The target is an ANTAR domain-containing protein from Betaproteobacteria, possibly a single domain of it: MMHTQLEAREISMLRAEIEILMSERQSLLKIAGTAAQLIAKLDNKILLGNACEFARALSVNLNVLSEETLCDALEKVRKKPIASE

The starting design is an 83-residue minibinder: SESLIEQAEKVGESVSELLEKGNKEEAREEARNFVESLGNEEAEEYVDIVFDAVSGSNSPRILRLGTKVFLLILYVAAAEAAQ

The predicted pose of the binder on its target:
Amino acid sequence: MMHTQLEAREISMLRAEIEILMSERQSLLKIAGTAAQLIAKLDNKILLGNACEFARALSVNLNVLSEETLCDALEKVRKKPIASE
Amino acid sequence: SESLIEQAEKVGESVSELLEKGNKEEAREEARNFVESLGNEEAEEYVDIVFDAVSGSNSPRILRLGTKVFLLILYVAAAEAAQ
């Protein structure tokens, strides 16, 4: 139960901050998931020059993510199967 | 004649410059047109996903990271087409 108008405003500001952080997390997950898929393609194909060095650095950094975070990122870019769901 | 990889690098430089100037729609269109010319539907989807993510944020760090991933999209699409 809110006790004052000031407390209500503080809660509203905190909710807005959380929404901003969640939105930024979603953007980062989409970018990281795309990067992870591209790295997987390079591992299956010929690696070329500077792209190889960038891909290795990115792979190292992606591998330090928690399994939950990496799964969330991959879900953002997951191909949609043909299914009844 | 210019290789597909060299073309991808030039498109990437143009996309990066357009994004720095705030010309997001031109940057998206140039990247998308390149991967469409290669017939790579998966790369088209990645371009749209990363542009949506970059457009949804005011963070310079997210813009810089997204730009680098755009370059990787172009590179991978060109490398696949060259095989």

The site is largely helical, with a hydrophobic patch formed by target I31, L38, L42 and F54 around the small target T34, and charged target residues such as K30 and K41 along its edge. The binder covers it with helix 3, which supplies Y46, I49, V50 and A53, and helix 4, which supplies I62, V69, L72, I73 and V76, among others. Binder E42 and E80 form salt bridges with target K41.

Every structure and effect described here comes from a computed prediction, and none is measured. Below, residues belong to the binder unless identified as the target's.

## Candidate 1: position 69

Will the target be bound less tightly after V69->T? No, it is predicted to be bound about equally tightly. Valine rests against target I31 and T34, and threonine against target T34 and A35, while L65 loses target I31, and K68 and L72 lose target F54. Threonine has nearly the shape of valine, which may explain the tolerance. The starting design remains the current lead.

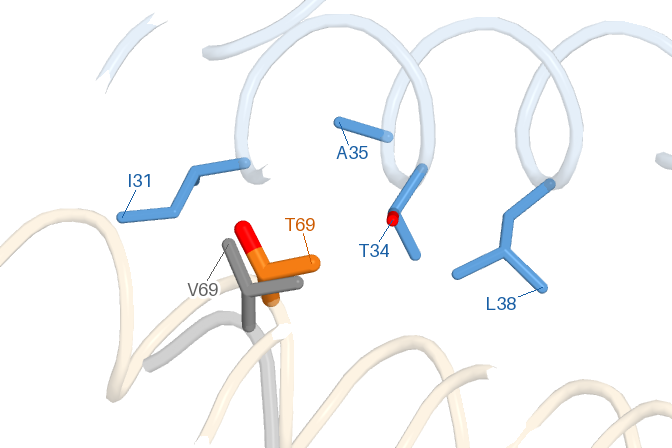
V69->T is shown with the old side chain gray, the new one orange, and target I31, T34, A35 and L38 blue. These views use one predicted model apiece and draw its polar contacts as dashes; some don't hold up in repeat predictions, and the text doesn't count them.

## Candidate 2: positions 46, 53, 65 and 76

Is the variant with Y46->S, A53->I, L65->Y and V76->I predicted to bind more strongly? No, it appears to bind far more weakly, and it cannot be reliably placed on the target. A53 normally fits against target S27, K30 and I31, where isoleucine may be too bulky. Serine would also struggle to replace the Y46 ring over target T34, Q37 and L38, but no single substitution can be blamed.

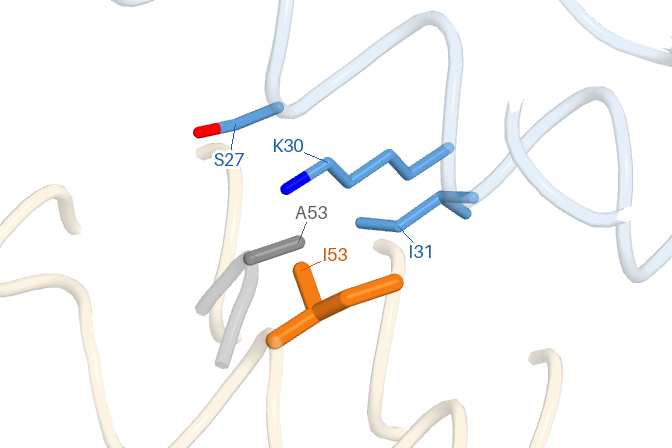
A53->I is shown with target S27, K30 and I31.

## Candidate 3: positions 46, 55, 56 and 69

Is the interaction likely to be reinforced by Y46->R, S55->F, G56->A and V69->T? Yes, it is predicted to be reinforced, and all four pass into the current lead.

Arginine keeps tyrosine's contact with target T34 and L38 and adds a hydrogen bond to target Q37, although its positive charge lies near target K41. F55 makes no lasting contact, A56 only grazes target S27, and T69 sits against target T34 and A35. Elsewhere, K68 moves from target F54 to target L58, L71 picks up target F54, and I49 and L65 lose target V77 and I31, respectively. Arginine's long stem and polar tip offer a plausible explanation, but only V69->T has been tried alone, with little effect.

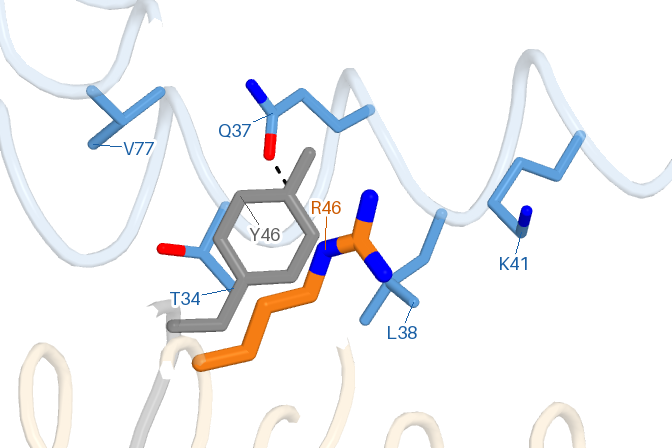
Y46->R is shown among target T34, Q37, L38, K41 and V77.

## Candidate 4: position 73

Does the I73->Y variant represent an improvement in binding? No, it is a predicted regression. Isoleucine touches target T34 and L38, whereas tyrosine keeps only the latter. R46 also loses its hold on both, although V54 gains target I31 and T34. The large ring may disturb the way helices 3 and 4 share this patch.

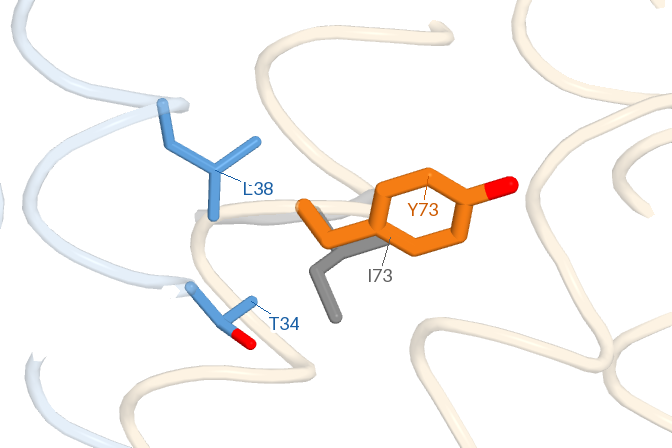
I73->Y is shown beside target T34 and L38.

## Candidate 5: positions 56, 68, 76 and 79

Will the target be bound less tightly after A56->I, K68->W, V76->K and A79->V? Yes, binding is expected to be far looser, and no dependable complex emerges. In the current lead, V76 lies against target L38, K41 and L42, so lysine would bring a charge beside leucines and another positive residue. Tryptophan might also crowd target L58, which K68 touches. Neither explanation is tested separately.

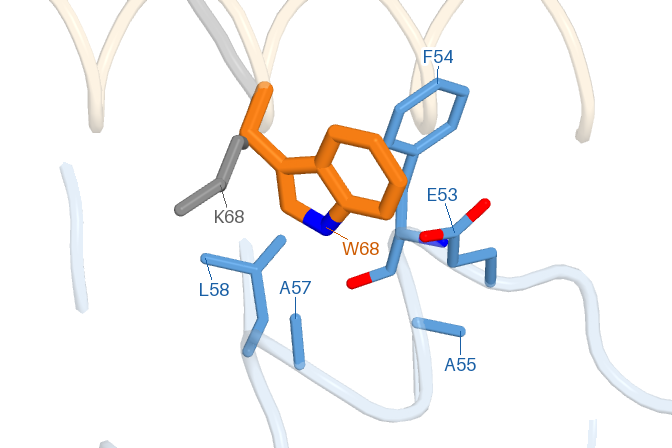
K68->W is laid onto the earlier design's pose, near target F54, A57 and L58.

## Candidate 6: position 80

Is the E80->W variant predicted to bind more strongly? No, it appears to bind more weakly. Glutamate's salt bridge with target K41 gives way to a ring that merely brushes target K45 and I46, and V76 loses target K41 too. At this edge, a complementary charge seems more useful than added hydrophobic surface.

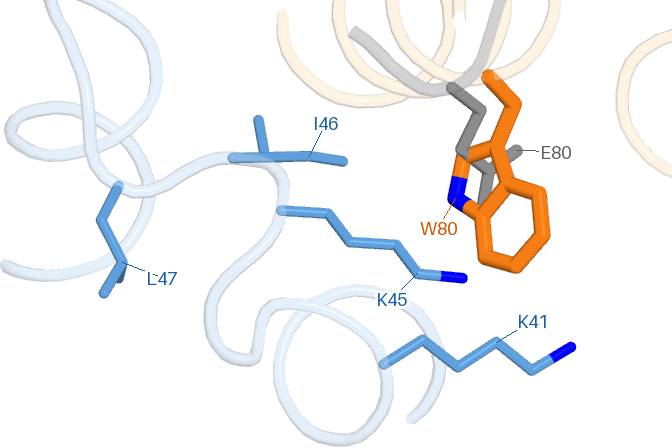
E80->W is shown with target K41, K45, I46 and L47.

## Candidate 7: position 75

Is the interaction likely to be reinforced by Y75->N? Yes, the modelled interaction is stronger, and N75 joins the current lead. Tyrosine only skims target L48 and N50, while asparagine settles against target A51 and F54. The shorter side chain probably fits closer to this helix, enough to outweigh V76 losing contact with target K41.

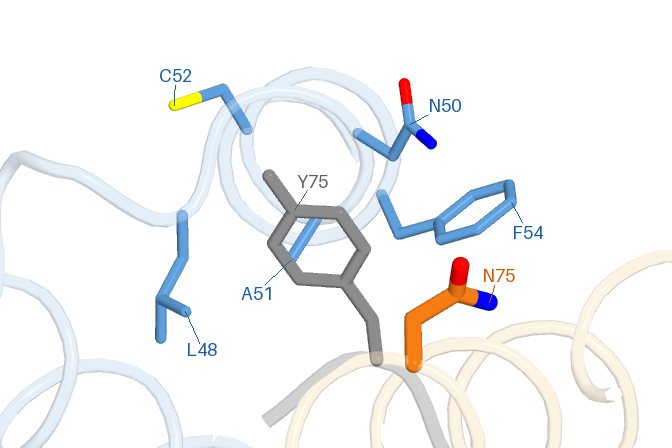
Y75->N is shown near target L48, N50, A51 and F54.

## Candidate 8: position 68

Does the K68->T variant represent an improvement in binding? Yes, it is a predicted improvement, and T68 is carried forward. Lysine lies along target A57 and L58, whereas threonine meets target F54 and L58. A compact, uncharged side chain may suit this hydrophobic surface better, and it has less flexibility to give up on binding.

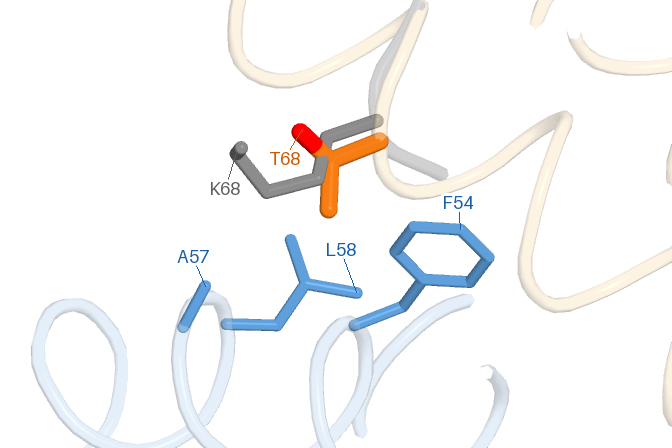
K68->T is shown beside target F54, A57 and L58.

## Candidate 9: positions 50, 53, 65 and 80

Will the target be bound less tightly after V50->N, A53->Q, L65->N and E80->I? Yes, far less tightly according to the prediction, which leaves the binder's placement uncertain. Polar amides replace nonpolar groups at V50, against target T34, at A53, against target S27, K30 and I31, and at L65, now against target N61. Isoleucine also cannot keep the salt bridge from E80 to target K41. Any of these changes could contribute.

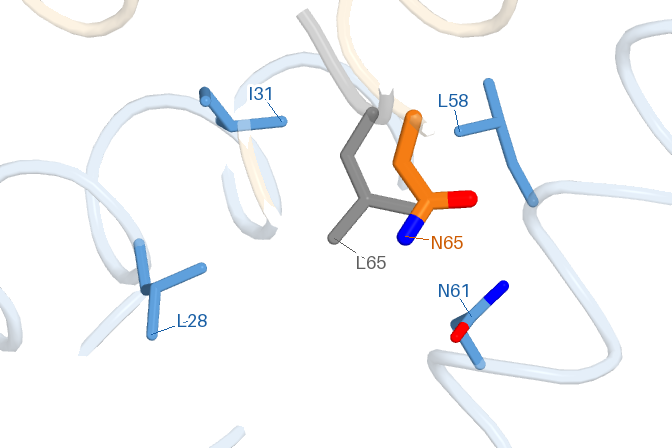
L65->N is laid onto the earlier design's pose, near target L28, I31, L58 and N61.

## Candidate 10: positions 46, 62, 69 and 71

Is the variant with R46->Q, I62->V, T69->V and L71->N predicted to bind more strongly? No, it appears weaker. Glutamine lacks arginine's hydrogen bond to target Q37, V62 no longer reaches target E24, and N71 offers target F54 a polar neighbour in place of leucine. V69 touches more than threonine does, adding target I31, A35 and L58, and S59 gains a hydrogen bond to target E24. These gains apparently fail to cover the losses.

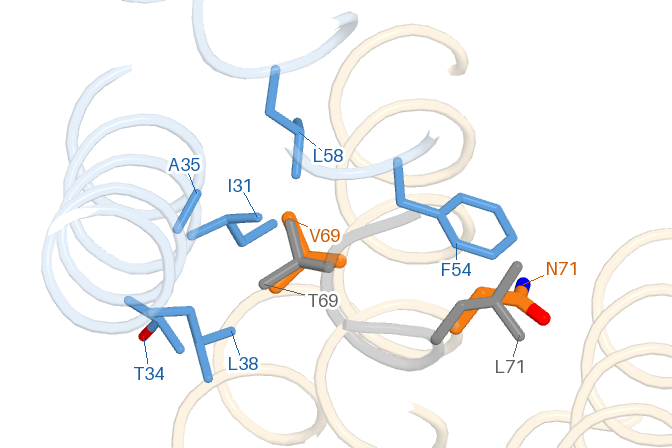
T69->V and L71->N are shown with target I31, T34, A35, F54 and L58.

## Candidate 11: position 69

Is the interaction likely to be reinforced by T69->H? No, it is predicted to be severely undermined, with no trustworthy arrangement of the two proteins. Threonine sits directly against target T34. Since valine and threonine perform alike here, the likely difficulty is fitting a larger, rigid ring into their space.

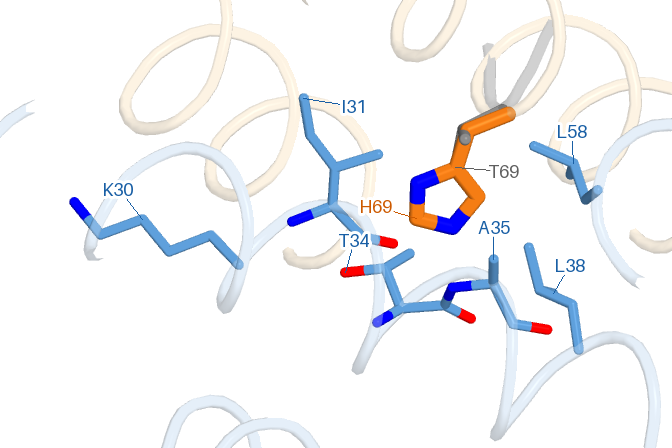
T69->H is laid onto the earlier design's pose, among target I31, T34, A35 and L38.

## Candidate 12: positions 9, 46, 49 and 56

Does the variant with E9->R, R46->M, I49->V and A56->V represent an improvement in binding? No, the computed result is a regression. Methionine preserves contact with target T34 and L38 but drops the hydrogen bond to target Q37. V49 still meets target K30, and positions 9 and 56 stay marginal. Elsewhere, I62 loses target S27, while E80 gains a salt bridge with target K45. The missing hydrogen bond may matter, though its effect is not isolated.

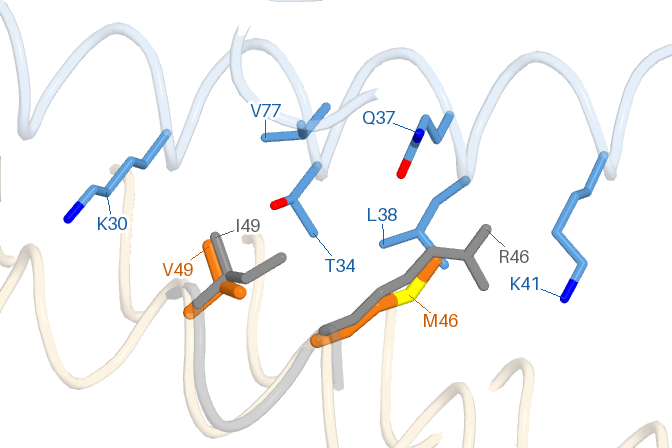
R46->M and I49->V are shown with target K30, T34, Q37 and L38.

## Candidate 13: positions 9, 49, 68 and 69

Will the target be bound less tightly after E9->S, I49->Y, T68->A and T69->W? Yes, predicted binding is far weaker, and the new contacts cannot be assigned with confidence. Tryptophan against target T34 probably poses the same problem of space as histidine. Alanine also offers target F54 and L58 less surface than T68, and tyrosine adds bulk beside target K30, so the cause may be shared.

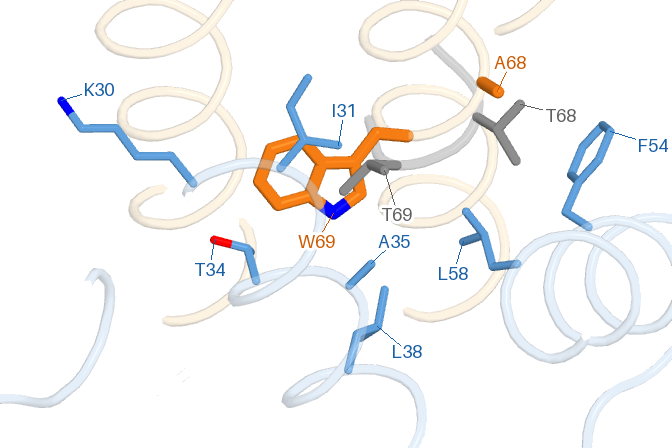
T69->W and T68->A are shown among target I31, T34, L38, F54 and L58.

## Candidate 14: position 71

Is the L71->Y variant predicted to bind more strongly? No, it appears to bind far more weakly. Both side chains touch target F54, but with tyrosine present, L72 loses that ring and E45 loses its salt bridge with target K79. Tyrosine may displace its neighbours, although these changes do not fully explain so large a drop.

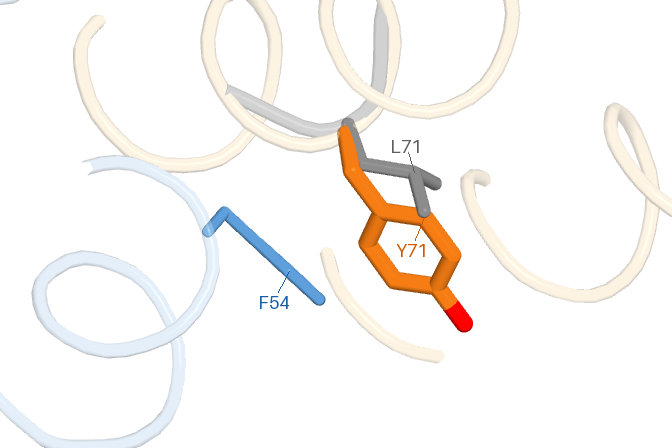
L71->Y is shown beside target F54.

## Candidate 15: position 66

Is the interaction likely to be reinforced by G66->M? No, it is expected to be greatly undermined, and the binder finds no convincing position. Glycine only just reaches target I31. That light contact need not mean spare room: the helices may approach too closely here to admit methionine.

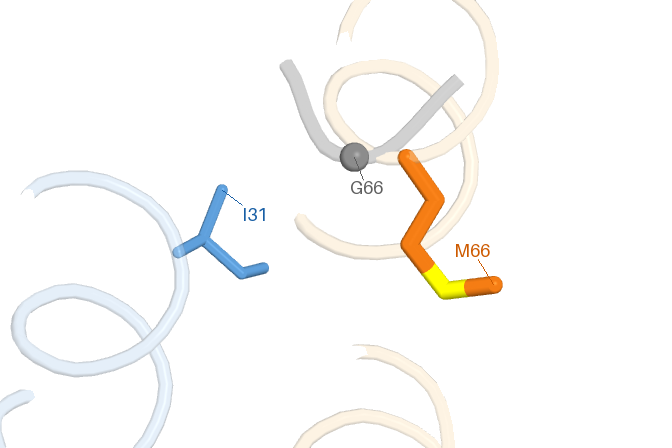
G66->M is shown next to target I31.

## Candidate 16: positions 46, 49, 50 and 69

Does the variant with R46->D, I49->E, V50->S and T69->M represent an improvement in binding? No, it is a large predicted regression. D46 and E49 form salt bridges with target K41 and K79, respectively, and M69 spreads across target T34, A35, L38 and L58. However, position 46 loses target T34 and Q37, position 49 loses target K30, S50 scarcely reaches target T34, and A53 loses its backbone hydrogen bond to target S27. New charge pairs seem unable to compensate for a poorly seated helix 3.

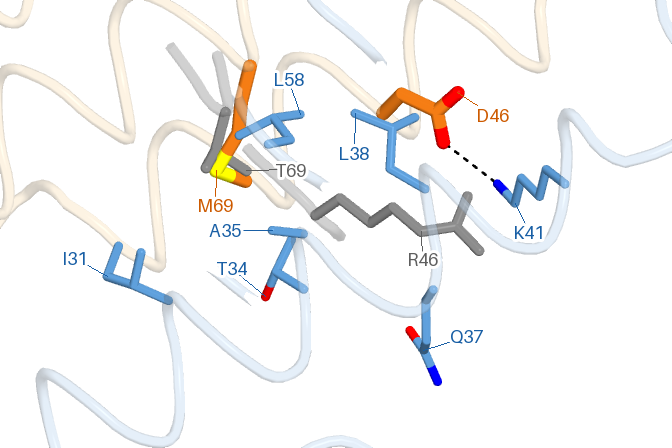
T69->M and R46->D are shown with target T34, A35, Q37, L38, K41 and L58.

## Candidate 17: positions 20, 33, 69 and 71

Will the target be bound less tightly after E20->F, N33->S, T69->V and L71->F? Yes, it is predicted to be bound less tightly. Positions 20 and 33 have no consistent contact before or after, and V69 adds target I31. F71 still meets target F54, but L72 loses target F54 and L58. The resemblance to L71->Y suggests that a ring here interferes with L72, though the other substitutions may contribute.

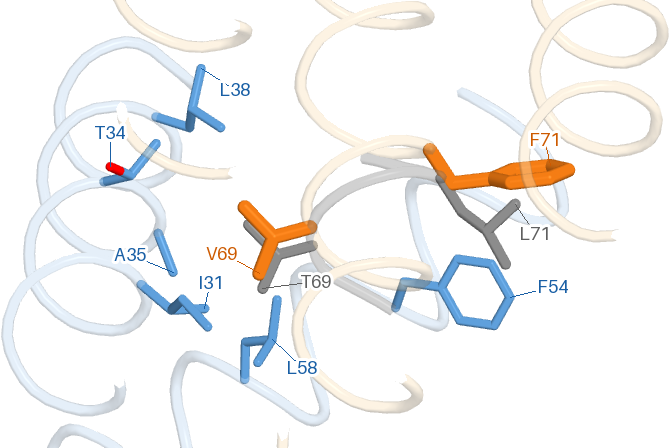
T69->V and L71->F are shown with target I31, T34, F54 and L58.

## The resulting design

Candidate 8 is the best overall and is predicted to bind far better than the starting design, with a confidently modelled interface. It carries Y46->R, S55->F, G56->A, K68->T, V69->T and Y75->N.

Its sequence is: SESLIEQAEKVGESVSELLEKGNKEEAREEARNFVESLGNEEAEERVDIVFDAVFASNSPRILRLGTTTFLLILNVAAAEAAQ

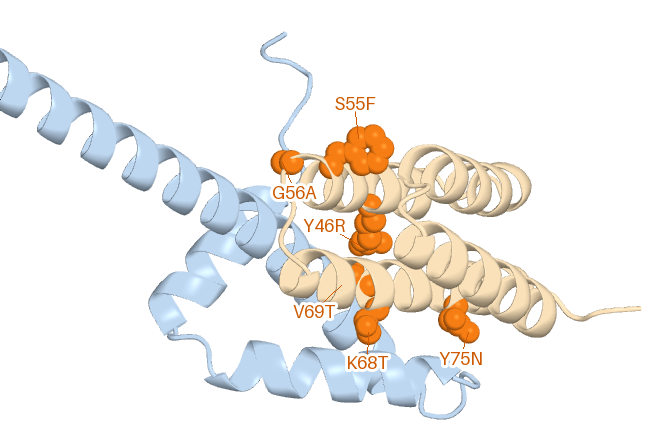
The whole final complex is shown with the target pale blue, the binder pale orange, and side chains that differ from the start as orange spheres.

## What the target wants from a binder

The predictions favor two closely seated helices with a mostly aliphatic centre. On helix 4, L72, I73 and V76 cover target L38, L71 and L72 meet target F54, and I62 rests against target E24, S27 and L28. Compact, uncharged side chains suit the surface around target A51, F54 and L58, where T68 and N75 each help as single substitutions. Position 69 favors something small and branched, either threonine or valine.

On helix 3, the favored design keeps nonpolar I49, V50 and A53 along the stretch from target S27 to T34. It places arginine at 46 to combine packing with a hydrogen bond to target Q37, though the evidence for these positions comes from grouped substitutions. Acidic residues complete the edge, with E42 and E80 pairing with target K41, and E45 with target K79.

The predictions argue against bulk at 66 and 69, aromatic rings at 71 and 73, and giving up the charge at 80. They also disfavor trading the close packing of helix 3 for extra salt bridges.